# Designing a minibinder against a Verrucomicrobiota sulfotransferase domain

The target was a sulfotransferase domain-containing protein from a Verrucomicrobiota bacterium, although the sequence used may cover only one of its domains.

Target sequence: MTKRICYIHIGPHKTGTSSIQWFLKENRAELLKYGYFVPESEAKHGAHHALGRKLCGQELRAHEQSAVANFTRALDETPSEAVIISSEALGDLFIHRNYATAFFTRIRELNLEPKLVLFPRNPPQQINSLYSSVVRRFCRSESFEAFVQEVTQRCGLRYSPLIELANAHNAELIAQPFTRKTITHGVVPEFLQLFGLDTSQFRDTDVRRNEDAGPFTVSVARPVSRLIGRNGNQLKWLQTVQCTTKLATYLEENRLADARYCGLTTALARQIERELRPDSDAFAQRVWDRPWAAIFAADIGEEFTPNDFEMCRPDESTERRLQQAIREMTVIAEQVMADPALAVKAPWNDFLGRAGWTCEGQLTETR

The starting binder, a 78-residue miniprotein: MEKKSMDELIAMVREALESGDEEKIEEVIQYIQEFGITEDDLDAFKSLGPKNFERLKALVLALNDPDFDEDFIEFARR

Co-folded model of the target and the binder:
């Protein structure tokens, strides 16, 4: 008998992962009727991060320690033709060969045949969405152009290494493009198409889980993060949550409308596309037997007008509001950073540092 | 882990948040993940005082909202 197929949705970030995970969580019973078992997650929002991390050999928090045992029991109790799990953290981890090897070994020990599911996105749009997301959360503070320089060197924006990884482990990689049309129509219908399923049979197929930040939010969080981070300090996980929510409350209380952030010029978008094109074309040839430009034609044709306040100075009224928000948020962020009660550290090894992410070659400490 | 009365839960949360002890904070995280805290339950925690109430709200949000996924936040810093 063939092994039960395990579809592993690995992201990447900024491709509607939370909408997919919410959908999977809310439709577990109905999906099972069609032969697709979605196990419960230790995360309330449905991502299988703990299971994925443990299968890769990482440490877990105390409440997550039973993730593999729970999964194993659920597999034994629940007959199905296939299994679906989702964690965009796996896309990050699989850049490291040891984590990928552990994961595929352990999945097969569970009598599962792994198939990777990926939603590749045209790089400029993905980088822009990622930048606003990490800056609004006080996690990064560099200029947009500096961010572009750094992340285009990371393997996480290159997709052909994931094909090579999948091939090395005799696993299929299924790619569904995340395009402008995907954003308009929703990612869940396109996810369901991979399985030949119709959205009419399911709930919550159009739930939106995230909204992009705007230029005002970015232009407050960025300088605040620069100030509190001058000595190399960074907010921890829960401190980040406090600062992010207090900024959101500040904007709401002051009735500050904020457009969607854009740090791209059209010229910069084309430069990013040219830089990553060898990888993008290699990937598209392997998974679709078509050029990347044919799949992402609408995204590549998009023109951009930046609204980042370091690039396009705001009017004097907006500048005054910006400076006041920066002053008030700096006080709040300093208070939050000084609060030890929320300085909780991640328990897993930090192999995901920037130095370990270059695509020119594996950057590992070989000692 | 056993479900606690509201008075016991408030006492456990107060001790964790006032001490900043990682093990006690992990215990609160474990409780929230196993049994949850609803918005109606949050009103009962106002007795912690405003500082501790803000800390608890951040913790509950971090555990329930995918926008604040610890995995994403740790990725974002790198």

The site combined helices and loops. It offered nonpolar surfaces around target Trp237 and Trp348, basic side chains such as Arg53, Arg61 and Arg137, and several histidines. The binder met it mainly through its second, fourth and fifth helices and the loop joining the last two. All structures and binding effects described here were calculated, and experiments would be needed to confirm them.

## 1. Leu17 to Arg

Leu17, in the binder's first helix, only grazed target Ala341. Replacing it with Arg was predicted to impair binding severely.

The binder settled in a different position, with Arg17 against target Trp357 and Leu363, and binder Glu26 lost its salt bridge to target Arg61. Leucine may have supported the binder's own fold in a way that a charged residue could not. The starting design remained the best design so far.

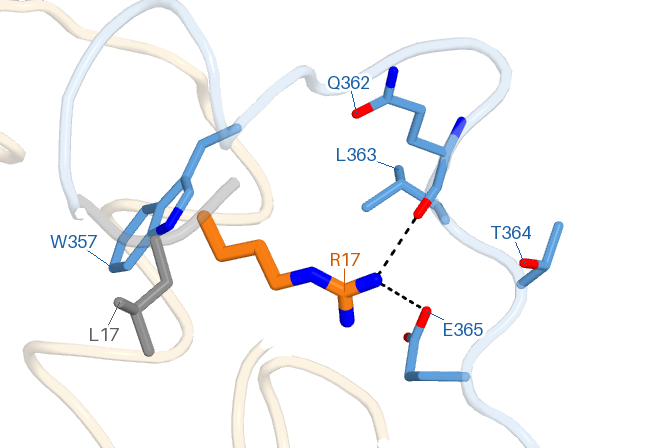
Leu17 to Arg near target Trp357 and Leu363, with the old binder overlaid on the new pose, the old side chain gray, the new one orange and target residues blue. The close-ups each come from a single predicted structure, whose polar contacts are dashed; some don't hold up in repeat predictions, and the text doesn't count them.

## 2. Ala58 to Met, Pro66 to Ala, Asp67 to Gln and Phe75 to Ser

Binder Ala58 touched target Gln242, and in the following loop Pro66 rested against target Ser18 and His45. Asp67 formed a salt bridge with target Arg137, while Phe75, in the fifth helix, lay among target His13, Asp92, Leu130 and Trp357. This variant was a poorer predicted binder and was dropped.

Met58 reached additional surface, but Ala66 lost target Ser18, and neutral Gln67 could only hydrogen-bond to Arg137. Ser75 exchanged broad aromatic packing for a hydrogen bond to target Asp92. The lost packing and charge pairing were plausible costs, though their effects could not be separated.

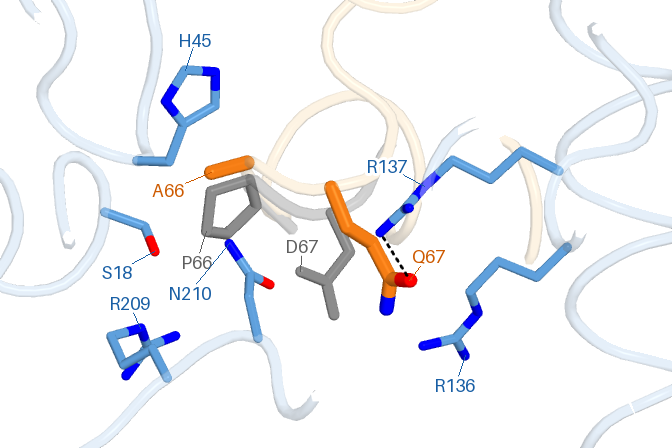
Asp67 to Gln and Pro66 to Ala, with target Ser18, His45, Arg137 and Asn210.

## 3. Asp71 to Tyr

In the fifth helix, Asp71 formed a salt bridge with target Arg53 and touched His49, Ala89 and Trp348. The predicted effect of Tyr was negative, so Asp stayed.

The ring reached target His13, Phe351 and Leu352, and the new residue hydrogen-bonded to Asp92, but the salt bridge disappeared. Extra contact area apparently did not make up for leaving the arginine without this acidic partner.

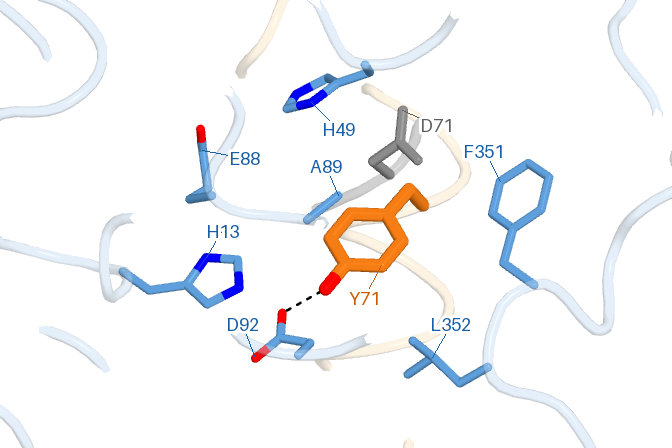
Asp71 to Tyr, with target His13, Ala89, Asp92, Phe351 and Leu352.

## 4. Gln33 to Ser

Gln33, in the second helix, lay against target His63 and made a backbone hydrogen bond to Lys44. Serine was predicted to improve binding, and this variant became the best design so far.

Ser33 gave up the Lys44 bond but hydrogen-bonded to His63 while still touching it. A short side chain has less flexibility to lose on binding, which may have made this bond economical.

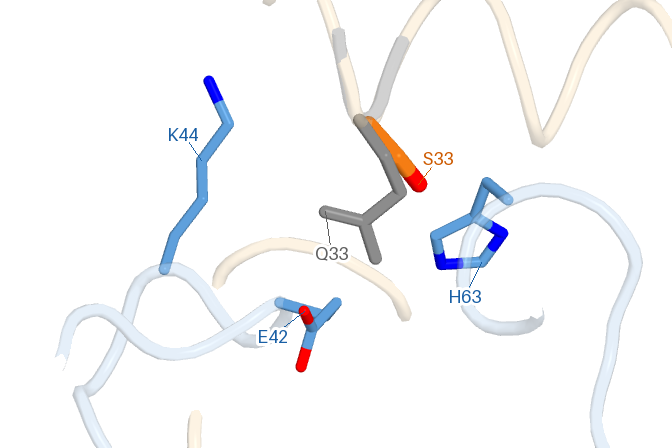
Gln33 to Ser, with target Glu42, Lys44 and His63.

## 5. Arg77 to Asn

Near the binder's C-terminus, Arg77 touched target Cys139 and Gln234 and sat close to the similarly charged Lys236. With Asn, predicted binding was essentially unchanged, and Arg was retained.

Asn77 kept both packing partners, removed the like-charge pairing and hydrogen-bonded to Gln234. These attractive-looking changes brought no net benefit, perhaps because the position contributed little.

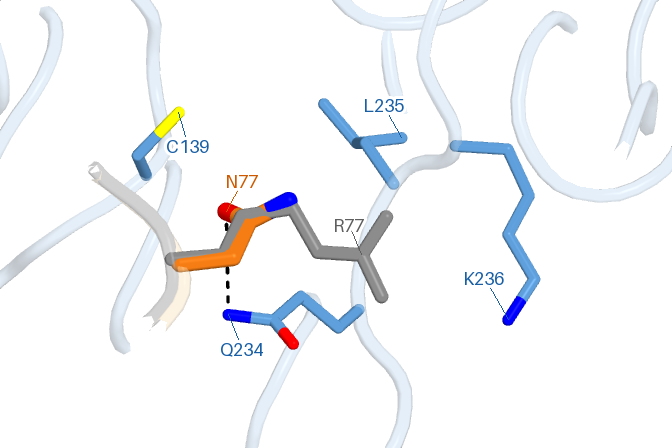
Arg77 to Asn, with target Cys139, Gln234 and Lys236.

## 6. Gly20 to Ala

Gly20, in the loop after the first helix, made only glancing contact with target Pro340 and Ala341. Alanine was expected to enhance affinity and was carried forward alongside Ser33.

The added methyl group let the residue rest against both target residues. It probably filled a small nonpolar gap, and it may also have made the loop less flexible.

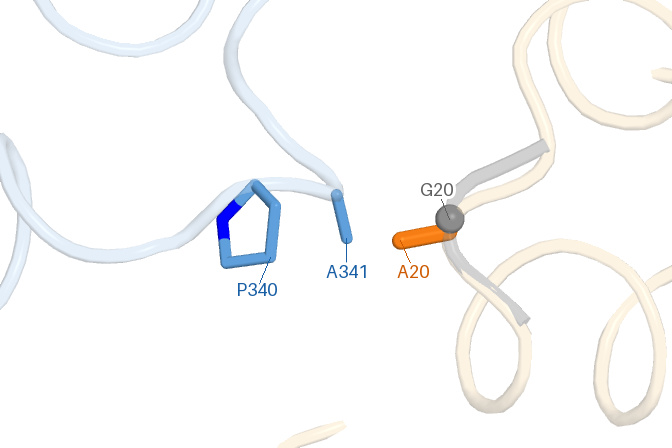
Gly20 to Ala, with target Pro340 and Ala341.

## 7. Arg55 to Leu, Ala58 to Val, Asn64 to Gln and Glu70 to Pro

In the fourth helix, Arg55 formed a salt bridge with target Asp339, Ala58 brushed the patch around target Val241, and Asn64 skimmed target Lys44 and His45. Glu70, in the fifth helix, paired with target Arg61 and touched Trp237, Ala346 and Trp348. Together, the substitutions were expected to reduce affinity, and none was kept.

Val58 and Gln64 made fuller contact, but Leu55 and Pro70 could not form the salt bridges. Binder Ile73 also lost touch with target Trp237 and Thr240. Added packing seemed insufficient compensation, although no single substitution could be blamed from this variant alone.

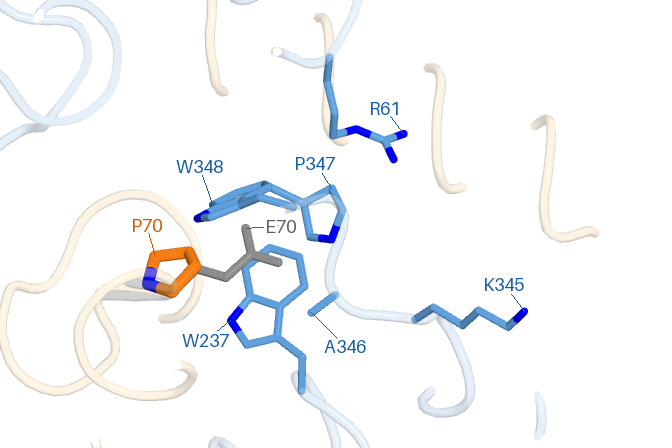
Glu70 to Pro, with target Arg61, Trp237, Ala346 and Trp348.

## 8. Ser33 to Leu

Ser33 both touched and hydrogen-bonded to target His63. Leucine in its place was expected to hurt binding, so Ser stayed.

Leu33 still contacted the histidine, but its side chain could not hydrogen-bond. Both Gln and Leu had now fared worse than Ser, suggesting that a small polar group suited this spot better than bulk.

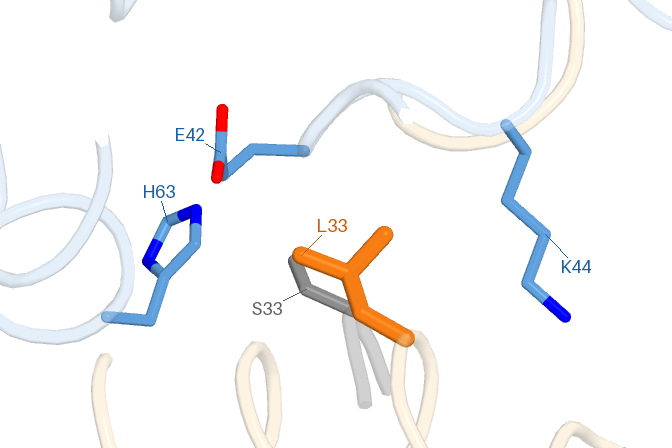
Ser33 to Leu, with target Lys44 and His63.

## 9. Leu59 to Ile

Leu59, in the fourth helix, rested against target Leu238. Isoleucine made no appreciable difference to predicted binding and was not adopted.

Ile59 met the same leucine. The two isomers offer similar nonpolar surface, and this contact apparently tolerated either branching pattern.

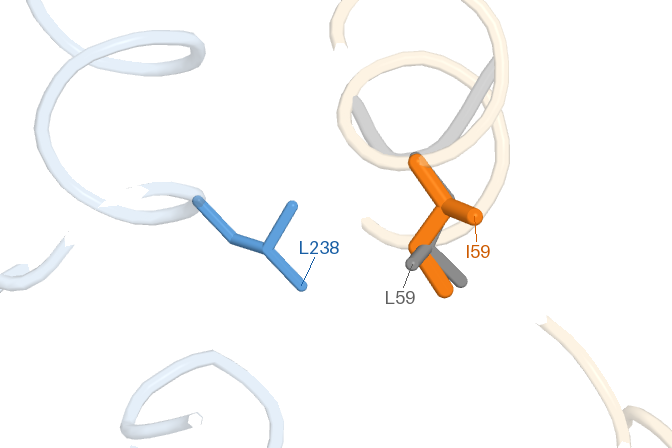
Leu59 to Ile, with target Leu238.

## 10. Ile29 to Met, Ile32 to Val, Glu54 to Asp and Asp65 to Asn

In the second helix of the best design so far, Ile29 only lightly touched target His63, and Ile32 grazed target Lys44. Glu54, in the fourth helix, had a salt bridge to target Lys246 and a backbone hydrogen bond to Gln242. The loop residue Asp65 had no consistent partner. The combined predicted effect was positive, and all four substitutions were carried forward.

Met29 lay against target His63 and Trp237, while Asp54 kept the salt bridge but lost the backbone bond. Neither Val32 nor Asn65 engaged the target consistently. Methionine's flexible reach toward the aromatic rings was a plausible explanation, but it was never tested alone.

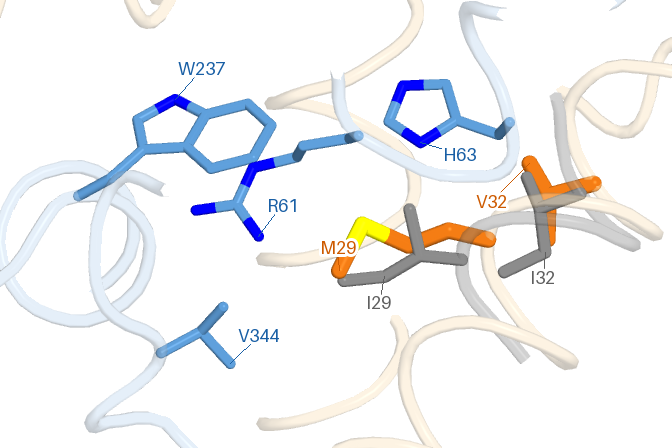
Ile29 to Met and Ile32 to Val, with target Arg61, His63, Trp237 and Val344.

## 11. Arg77 to Trp

Arg77 still lay against target Cys139 and Gln234. The Trp variant was about as good a predicted binder as its parent, and Arg again stayed.

Trp77 left those partners and merely brushed target Arg140 and Arg354. Since Arg, Asn and Trp performed alike, this side chain probably carried little of the interface.

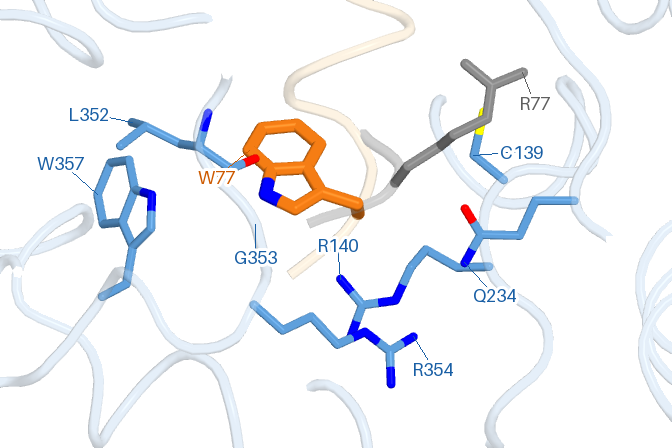
Arg77 to Trp, with target Cys139, Arg140, Gln234 and Arg354.

## 12. Ile73 to Val

Ile73, in the fifth helix, touched target Arg137, Cys139, Trp237 and Thr240. Shortening it to Val was expected neither to help nor to hurt, and Ile was retained.

Val73 lost Arg137 and Cys139 but kept Trp237 and Thr240. The surviving contacts may have been the more useful ones.

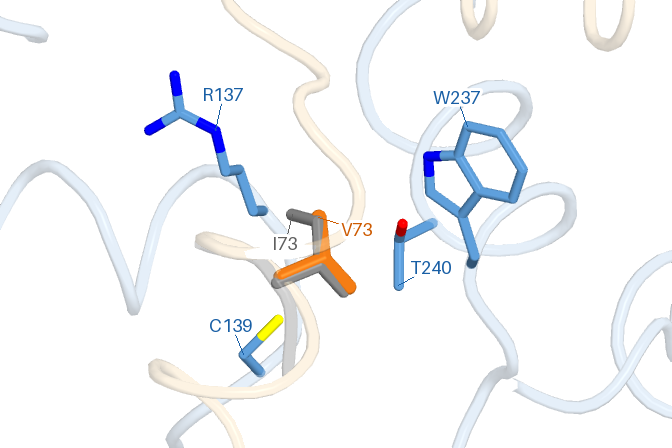
Ile73 to Val, with target Arg137, Cys139, Trp237 and Thr240.

## 13. Glu70 to Pro

Glu70 formed its salt bridge with target Arg61 and touched Trp237 and Trp348, though it also sat near the acidic target Glu64. Introduced alone this time, Pro was predicted to impair binding and was set aside.

Pro70 touched the arginine and both tryptophans but supplied no charge. The salt bridge therefore seemed to outweigh any repulsion from Glu64, although proline's backbone constraints may also have mattered. This substitution could have contributed to the decline in variant 7.

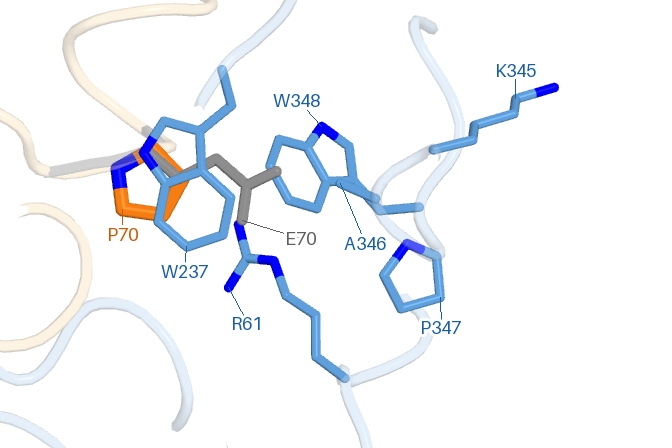
Glu70 to Pro, with target Arg61, Trp237 and Trp348.

## 14. Glu22 to Trp, Asn64 to Glu, Pro66 to Gln and Glu70 to Trp

Glu22, in the second helix, skimmed target Arg61, Val344 and Lys345. Binder Asn64 touched target Lys44, Pro66 met target Ser18 and His45, and Glu70 paired with target Arg61 beside Trp237 and Trp348. This variant was a far poorer predicted binder and was discarded.

Trp22 lay against target Val344 and Pro347, and Glu64 and Gln66 kept their predecessors' partners. Trp70 additionally reached target Arg53, but Arg61 lost its salt bridges to both binder positions 70 and 26. That loss fitted the Pro70 results, although the large decline could not be assigned to one substitution.

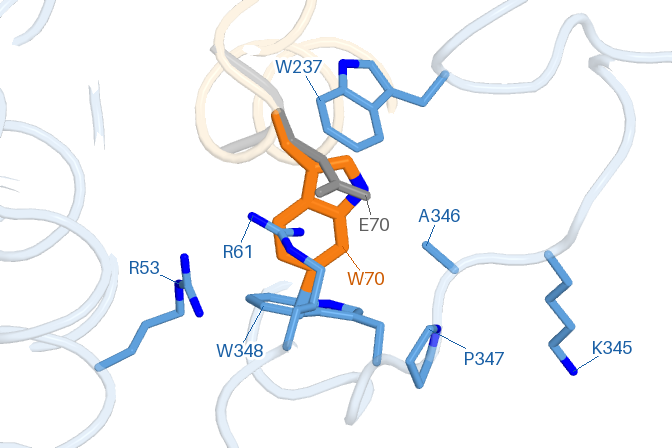
Glu70 to Trp, with target Arg53, Arg61, Trp237 and Trp348.

## The best design and what the target favored

Variant 10 was the best overall. It carried Gly20 to Ala, Ile29 to Met, Ile32 to Val, Gln33 to Ser, Glu54 to Asp and Asp65 to Asn. It was a far better predicted binder than the start, and its interface was modelled with confidence.

Final sequence: MEKKSMDELIAMVREALESADEEKIEEVMQYVSEFGITEDDLDAFKSLGPKNFDRLKALVLALNNPDFDEDFIEFARR

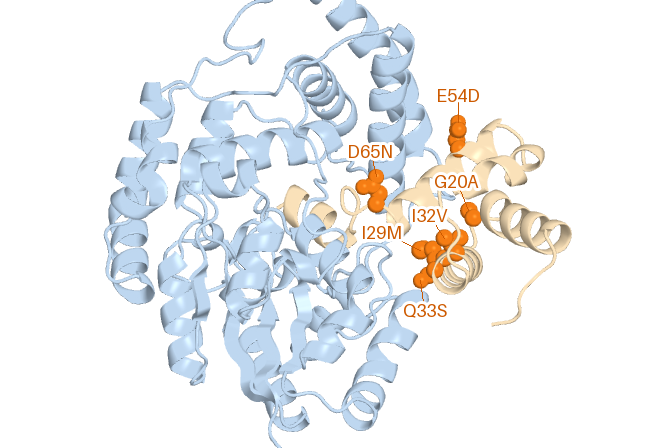
The final complex, with the target pale blue, the binder pale orange and side chains that differ from the start shown as orange spheres.

The predictions favored acidic residues facing the target's arginines, most clearly binder Glu70 at Arg61 and Asp71 at Arg53. Binder Glu26, Asp54, Arg55 and Asp67 supplied further salt bridges, to target Arg61, Lys246, Asp339 and Arg137 respectively, though none was tested alone. The modelled packing came largely from binder Phe68, Phe72, Ile73 and Phe75, with Met29 reaching target Trp237. The aromatic residues looked worth preserving, but their individual contributions were not isolated.

Elsewhere, the predictions favored small side chains: Ala20 against target Pro340 and Ala341, and Ser33 near target His63, although that serine was not among the final model's main contacts. Binder positions 59 and 73 tolerated similar aliphatic residues, and position 77 accepted very different ones. The changes to avoid were Arg at position 17, bulk at position 33, and trading the acids at positions 70 and 71 for uncharged packing.